# A nanobody on the helical face of a TrmB N-terminal domain

The surface covered by the binder is mostly helical, with leucine and phenylalanine side chains at its center and the target's N-terminus and several loops around its edges. It belongs to a TrmB N-terminal domain-containing transcription regulator from Desulfoluna, and the binder is a 116-residue nanobody. All structures and binding effects described here are predicted by computation, not measured.

Target sequence: MHMDQKIFTLGLPTETVSCYLLLTGLADQDLPLTRRGVEPLWAGDAAGFHAALGELERRGVIAIPEEADAPLRLLPPEMWRD

Starting nanobody: EVQLVESGGGLVQAGGSLRLFCAASGFTFGTLLNAWLRQAPGKRREWVALIYGTGRTYYADSVKDRFTISRDNAKNTVSLQMNSLKPEDTAIYFCARLTLSNGLLWGQGTQVTVSS

The predicted pose of the binder on its target:
């Protein structure tokens, strides 16, 4: 299980949390977490998707790789910043 | 386009129970999770309960042990059983569903009002 309930305590916008839940839902099904594979499942526009990913990265929730085809990494809650 | 439709909202006395339902208007495939959110007047929308495609569930601390999320795969519906309701549970309740077929879907919301 990849989802951690600490995500609900960080004061993140609903849209940013939905991005996290999208990533953890895919991870639980062993599906790829590449930006290209995930973006079509996002409900909003590309700018909103990238803003949500950026916020998750700033809070230490995910790591965004340099290679576009490399999967996003879900980081353990010990690395998350309040 | 596929839409989610909530039902079961209404007025209830504190200590009472309600059961909310969420149905899709059409076919969906590859459900990753179902969720309930709520928005009280003057407050931000919050995540209330989740059920993953695997069946694992999560609840906000404020509703834990009082609310139960369930799904019926045969009917393609999700429900939220709400027991021991408090006035602070008063909100518009929204369902959401993440699917491989349609991405993230939202419902229009149903009002729940808990009187003291």

Numbering runs sequentially along each chain and follows no antibody scheme. In the starting model, the binder's framework Trp47 lies across target Phe8, Thr14, Val17, Ser18 and Leu21. CDR2 faces the target's N-terminal segment, CDR1 covers target Leu21, Gly25 and Leu26, and CDR3 reaches target Leu22, Leu31, Leu41 and Ala43. At each step, a script mutates the incumbent, the best design so far, and the variant is compared with it.

## CDR3 and the margin of CDR2

The first step combines Y59W and L100Y. In the binder, CDR2 Tyr59 only grazes target Gln5, while CDR3 Leu100 rests against target Leu31 and Leu41. The variant underperforms in silico and is set aside. Trp59 finds no stable contact, and Tyr100 keeps target Leu41 but trades Leu31 for Leu26. A ring may fit among these leucines less well than a branched chain, although either mutation could be responsible.

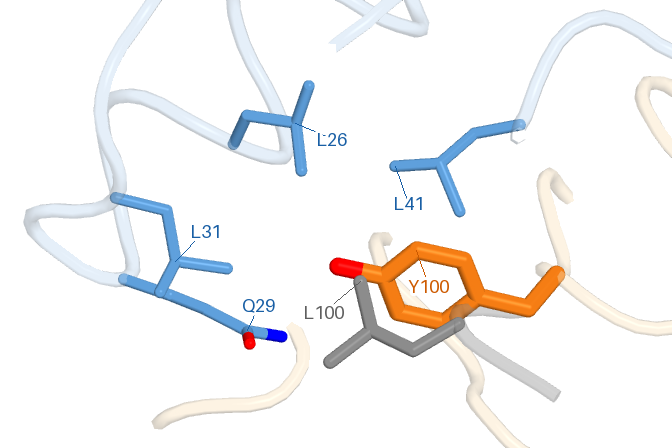
L100Y beside target Leu26, Gln29, Leu31 and Leu41, with the old side chain in gray, the new one in orange and target residues in blue. Only one of the repeated predictions is pictured each time, with dashes for its possible hydrogen bonds; a bond that most other predictions lack is treated as absent in the text.

G103S adds a side chain to a CDR3 glycine that just brushes target Leu41. The result is a poorer predicted binder. Ser103 has no lasting contact, though binder Tyr52 gains packing against target Thr24. Glycine allows backbone angles that other residues resist, so the cost may lie in the shape of the loop.

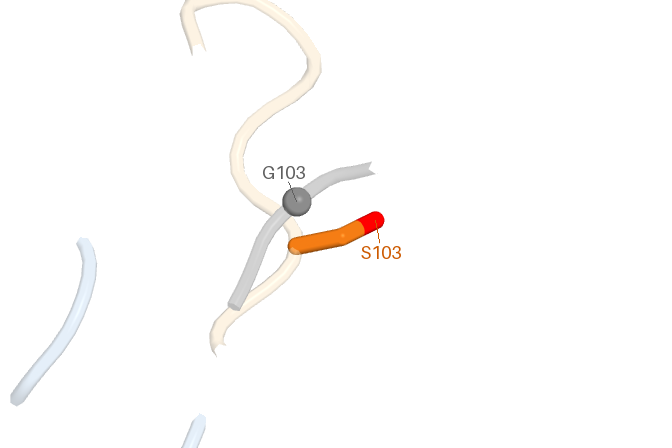
G103S, with the old binder superimposed on the new pose and no target residue near enough to draw.

Next come L50I and L100H. Binder Leu50, in CDR2, contacts target Phe8 and Leu21, and binder Leu100 again starts against target Leu31 and Leu41. The pair is computed to be unfavorable. Ile50 retains its partners, but His100 loses target Leu41. New backbone hydrogen bonds, from binder Thr31 to target Gln29 and binder Tyr59 to target Gln5, do not compensate. A polar ring among leucines is a plausible cause, but its effect is not isolated.

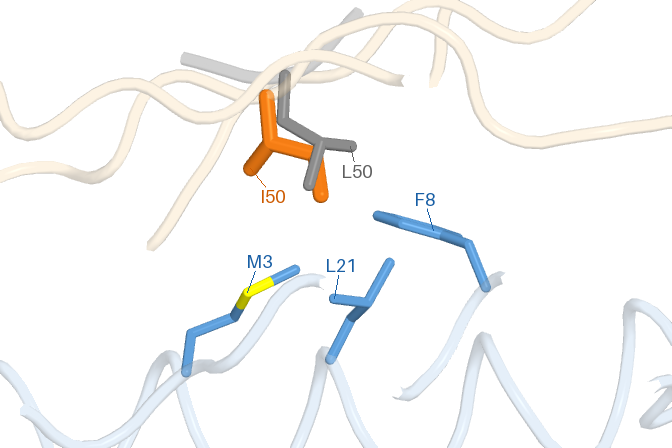
L50I with target Met3, Phe8 and Leu21.

Y59Q replaces the binder tyrosine that skims target Gln5 with a flexible amide. It is predicted to be tolerated, with no clear gain, so the starting design remains the incumbent. Gln59 touches the target just as lightly, and binder Tyr52 again picks up target Thr24. The ring at position 59 appears to contribute little.

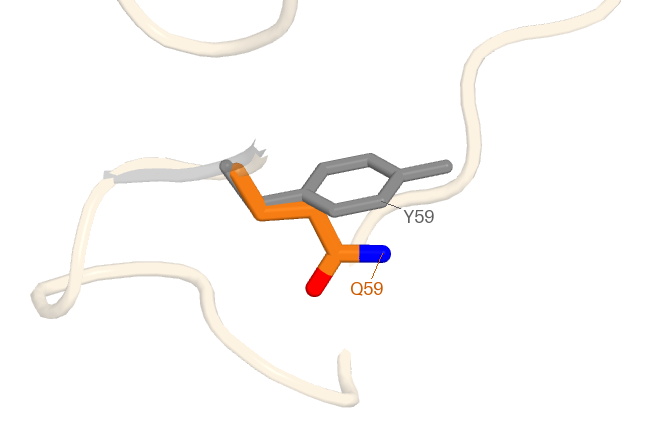
L and Q side-chain aside, Y59Q is shown with the old binder superimposed on the new pose and no target residue in drawing range.

L104S alters a CDR3 residue that shares a backbone hydrogen bond with target Leu41 and leans on target Ala43. This variant outperforms in silico and becomes the incumbent. Ser104 preserves those interactions and adds a side-chain hydrogen bond to the backbone of target Leu41. Near the end of a helix, backbone groups often lack partners, which may explain why a small hydroxyl serves better than a hydrocarbon.

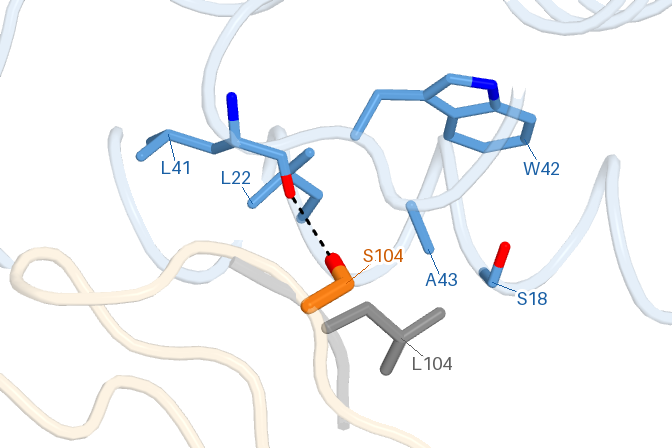
L104S with target Ser18, Leu22, Leu41, Trp42 and Ala43.

## CDR1, CDR2 and the target's N-terminal half

Y52F removes the hydroxyl from a CDR2 tyrosine that, in the current model, lies against target Met3. The mutation is predicted to be advantageous and is carried forward with Ser104. Phe52 contacts target Met1 as well as Met3. Methionine's flexible, nonpolar side chain fits well against aromatic rings, and this site probably favors a ring with no polar group to accommodate.

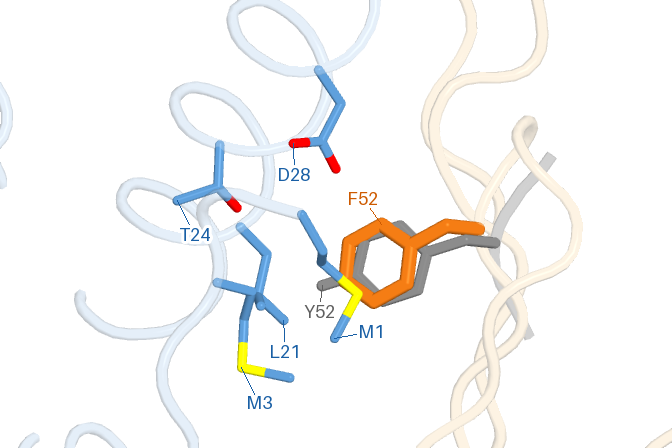
Y52F with target Met1, Met3, Leu21, Thr24 and Asp28.

F52P then puts proline in place of the ring that meets target Met1 and Met3. The variant is a far poorer predicted binder, and no reliable pose is obtained. Proline offers much less surface and restricts the backbone, and either property could undermine CDR2.

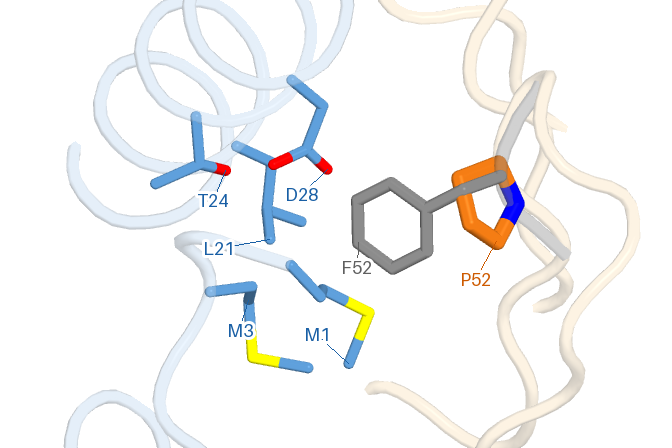
F52P overlaid on the earlier pose, with target Met1, Met3, Leu21, Thr24 and Asp28.

The following step pairs L33R with Y58F. Binder Leu33, in CDR1, touches target Leu21, and binder Tyr58, in CDR2, now spans target Met3, Gln5 and Phe8. Together the mutations are predicted to be severely damaging, and the binder cannot be placed with confidence. Burying arginine's charge against a leucine would be costly, but this step cannot separate that from the loss of the tyrosine hydroxyl.

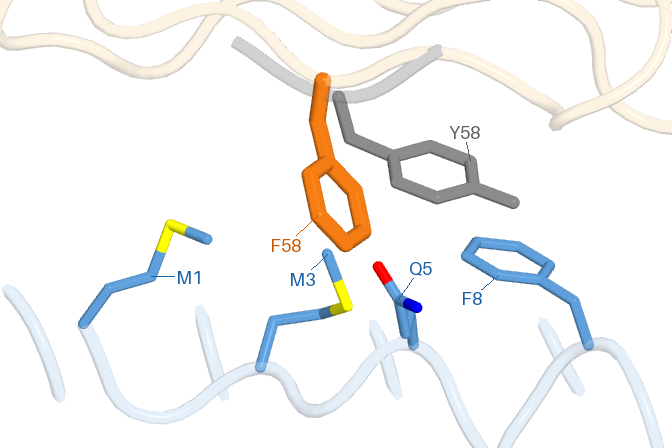
Y58F overlaid on the earlier pose, with target Met1, Met3, Gln5 and Phe8.

L32E introduces an acid into CDR1, where binder Leu32 covers target Gly25 and Leu26. It is computed to be strongly unfavorable, leaving the binding mode uncertain. A helical glycine leaves a shallow hollow that a nonpolar side chain can fill, whereas a carboxylate would presumably shed water there without finding a partner.

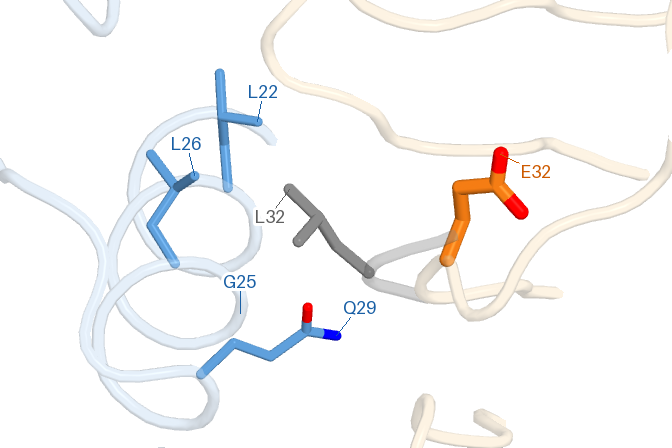
L32E overlaid on the earlier pose, with target Leu22, Gly25, Leu26 and Gln29.

With G53P, the change falls on a CDR2 glycine in marginal contact with target Gln29. The variant underperforms by a wide margin in silico. Pro53 makes no persistent contact, and the incumbent's hydrogen bond from the backbone of binder Thr31 to target Gln29 disappears. Proline may distort the turn enough to disturb neighboring CDR1.

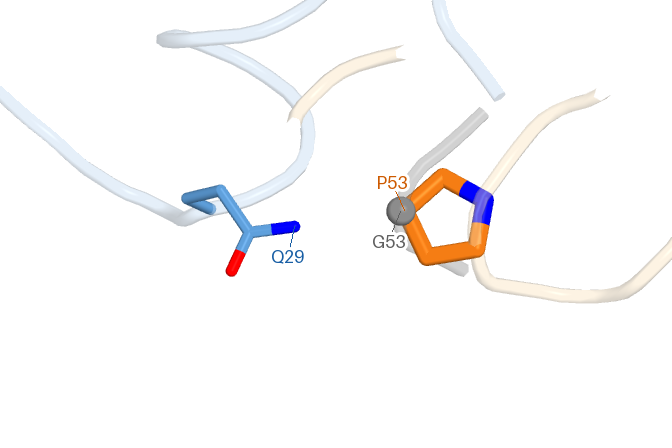
G53P beside target Gln29.

Y58L substitutes an aliphatic side chain for the binder ring lying across target Met3, Gln5 and Phe8. Predicted binding is much poorer, and the model settles on no dependable arrangement. Hydrophobicity alone seems insufficient, since leucine lacks tyrosine's reach, flat face and hydroxyl.

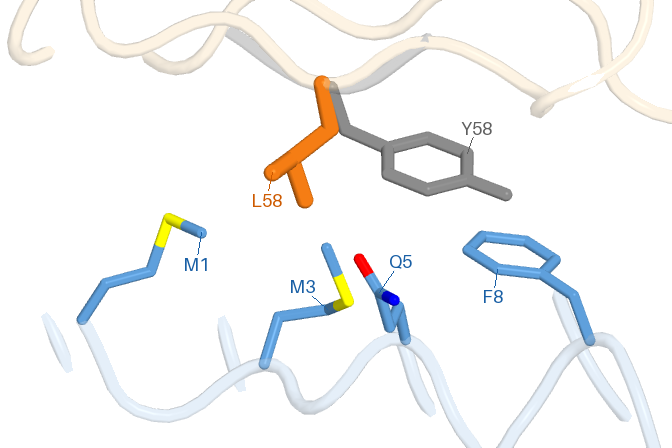
Y58L overlaid on the earlier pose, with target Met1, Met3, Gln5 and Phe8.

F52S exchanges the binder's ring against target Met1 and Met3 for a small polar residue. This is predicted to be highly damaging, again without a trustworthy pose. Serine lacks proline's backbone constraint, so the common cause at position 52 is probably the loss of aromatic bulk.

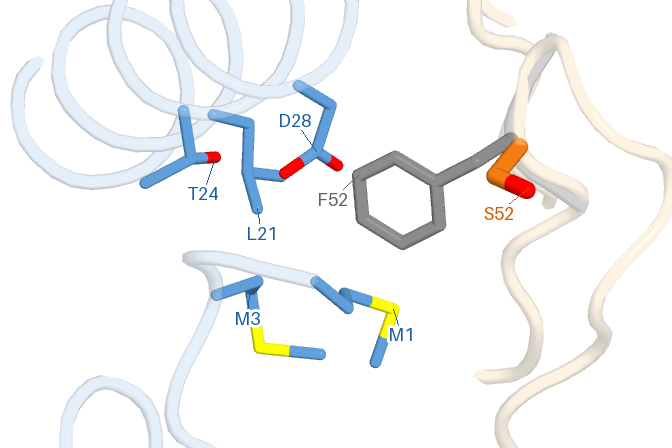
F52S overlaid on the earlier pose, with target Met1, Met3, Leu21, Thr24 and Asp28.

## The central helix and its flanks

S104L restores the original leucine, now in the presence of Phe52. The serine it replaces bonds to the backbone of target Leu41 through both main chain and hydroxyl, and touches target Ala43. The reversion is computed to be very unfavorable. Leu104 keeps the main-chain bond and the Ala43 contact but cannot make the side-chain bond. Elsewhere, binder Thr31 loses target Gln29, binder Leu32 loses target Leu26, and binder Tyr58 loses target Met3. The serine may therefore help to seat the whole nanobody.

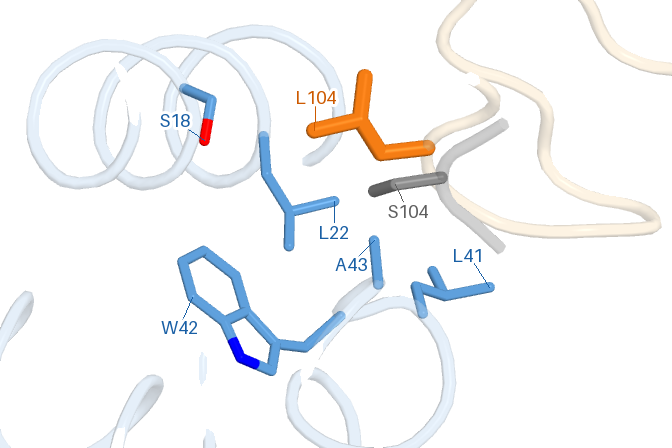
S104L with target Ser18, Leu22, Leu41, Trp42 and Ala43.

L32Q places a neutral amide where the binder's leucine meets target Gly25 and Leu26. The variant falls far behind the incumbent in silico and yields no convincing complex. Since glutamine fares poorly just as glutamate does, charge alone is an unlikely explanation, and the patch seems to need a nonpolar partner.

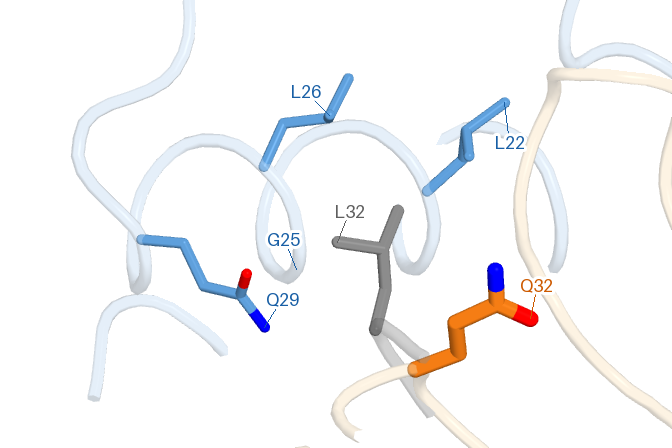
L32Q overlaid on the earlier pose, with target Leu22, Gly25, Leu26 and Gln29.

L50M and R56T arrive together in CDR2, where binder Leu50 contacts target Phe8 and Leu21 and binder Arg56 lies along target Met1. The combination is a much poorer predicted binder whose position remains unresolved. Methionine changes the shape of a central contact and threonine removes a long, charged side chain, but their shares of the loss are unknown.

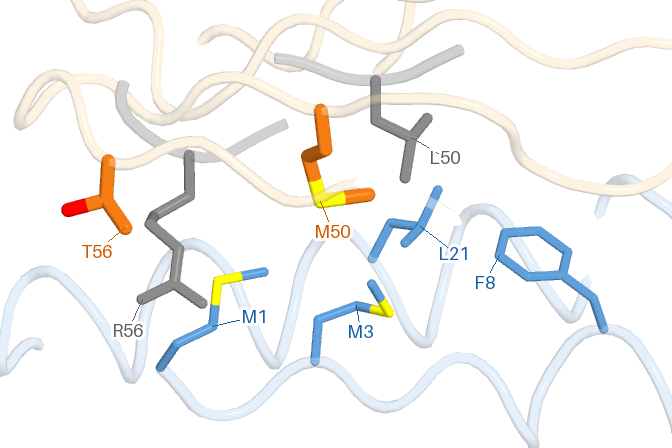
L50M and R56T with target Met1, Met3, Phe8 and Leu21.

Y58F now appears alone, removing only the hydroxyl from the binder residue that covers target Met3, Gln5 and Phe8. It is predicted to be very damaging. Phe58 retains target Gln5 and Phe8 but loses Met3, and the bond between binder Thr31 and target Gln29 is also lost. The hydroxyl has no evident hydrogen bond in the incumbent, so the contacts only partly explain the size of the effect. The earlier pairing with L33R consequently says little about arginine at position 33.

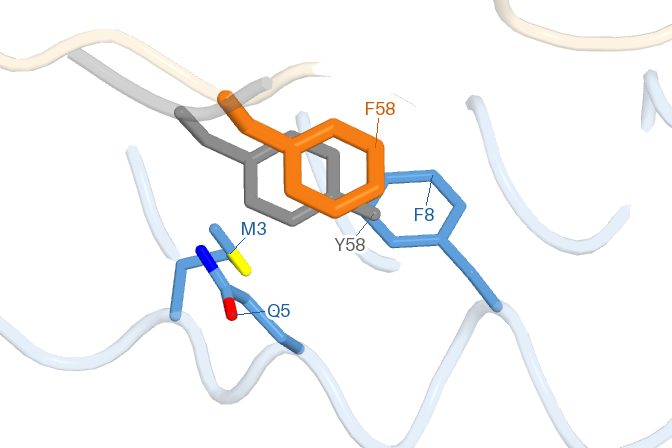
Y58F with target Met3, Gln5 and Phe8.

R56N and S104A change opposite flanks of the interface: binder Arg56 against target Met1, and binder Ser104 against target Leu41 and Ala43. The variant underperforms in silico. Asn56 still reaches target Met1, while Ala104 keeps only its main-chain bond to target Leu41. Binder Thr31 and Tyr58 lose target Gln29 and Met3, respectively, as they do with S104L. This suggests that the hydroxyl matters beyond serine's small size, though R56N may also contribute.

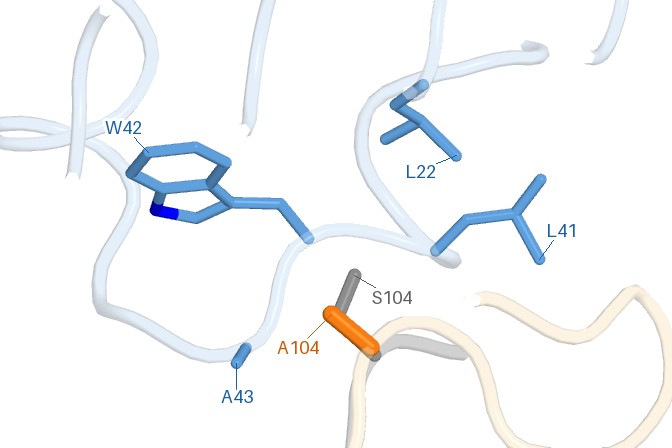
S104A with target Leu22, Leu41, Trp42 and Ala43.

T31I and L98F involve CDR1 and CDR3. Binder Thr31 bonds to target Gln29 through its backbone, and binder Leu98 sits against target Leu21 and Leu22. The pair is computed to be favorable, and both mutations join the incumbent. Ile31 keeps the backbone bond, Phe98 extends its coverage to target Ser18, and binder Arg56 gains a salt bridge with target Asp28. The larger ring plausibly covers the helix more fully, but neither mutation can be credited separately.

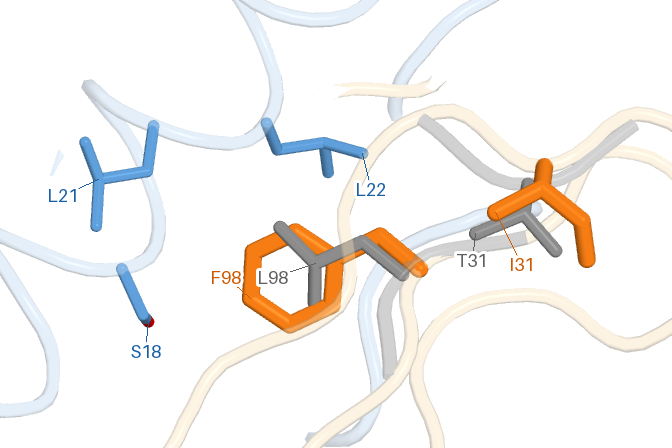
L98F and T31I with target Ser18, Leu21 and Leu22.

L32I shifts the branch point of the binder side chain covering target Gly25 and Leu26. It is predicted to be tolerated, performing about as well as the incumbent, which stays in place. Ile32 keeps these contacts and also reaches target Leu22. Set beside glutamate and glutamine, this suggests that nonpolar character matters more here than exact shape.

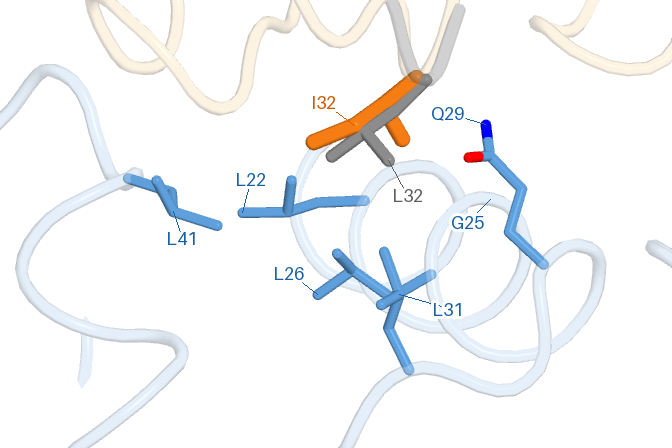
L32I with target Leu22, Gly25, Leu26, Gln29, Leu31 and Leu41.

## The interface as a whole

The best design carries T31I, Y52F, L98F and L104S. It is a far better predicted binder than the starting nanobody, and its interface is modelled with confidence.

Final nanobody: EVQLVESGGGLVQAGGSLRLFCAASGFTFGILLNAWLRQAPGKRREWVALIFGTGRTYYADSVKDRFTISRDNAKNTVSLQMNSLKPEDTAIYFCARFTLSNGSLWGQGTQVTVSS

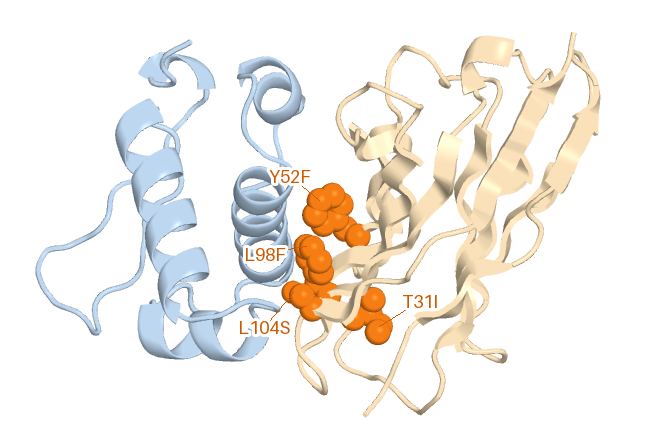
The final complex, with the target in pale blue, the binder in pale orange and the side chains that differ from the start as orange spheres.

The predictions favor broad nonpolar coverage of the target's central helix. Binder Trp47, Leu33, Leu50 and Phe98 converge on target Leu21, and binder Trp106 adjoins target Ser18. The tryptophans are never varied, and the others change only in pairs, so their individual importance is inferred from the model. Evidence is firmer at binder position 32, where target Gly25 and Leu26 call for leucine or isoleucine.

The target's N-terminal segment favors particular aromatics: phenylalanine at binder position 52, beside target Met3 and Gly25, and tyrosine at position 58, across target Met3, Gln5 and Phe8. Polar interactions belong at the rim. There, binder Ser104 bonds to the backbone of target Leu41, binder Thr54 and Arg56 engage target Asp28, Arg56 also bonds to target His2, and the backbone of binder Ile31 bonds to target Gln29.

The predictions argue against polar residues at binder position 32, losing the ring at 52, replacing Tyr58 even with phenylalanine, and leucine at 104. They also favor keeping the binder's Gly53 and Gly103 and, less certainly, its Leu100, while position 59 accepts glutamine with little predicted effect.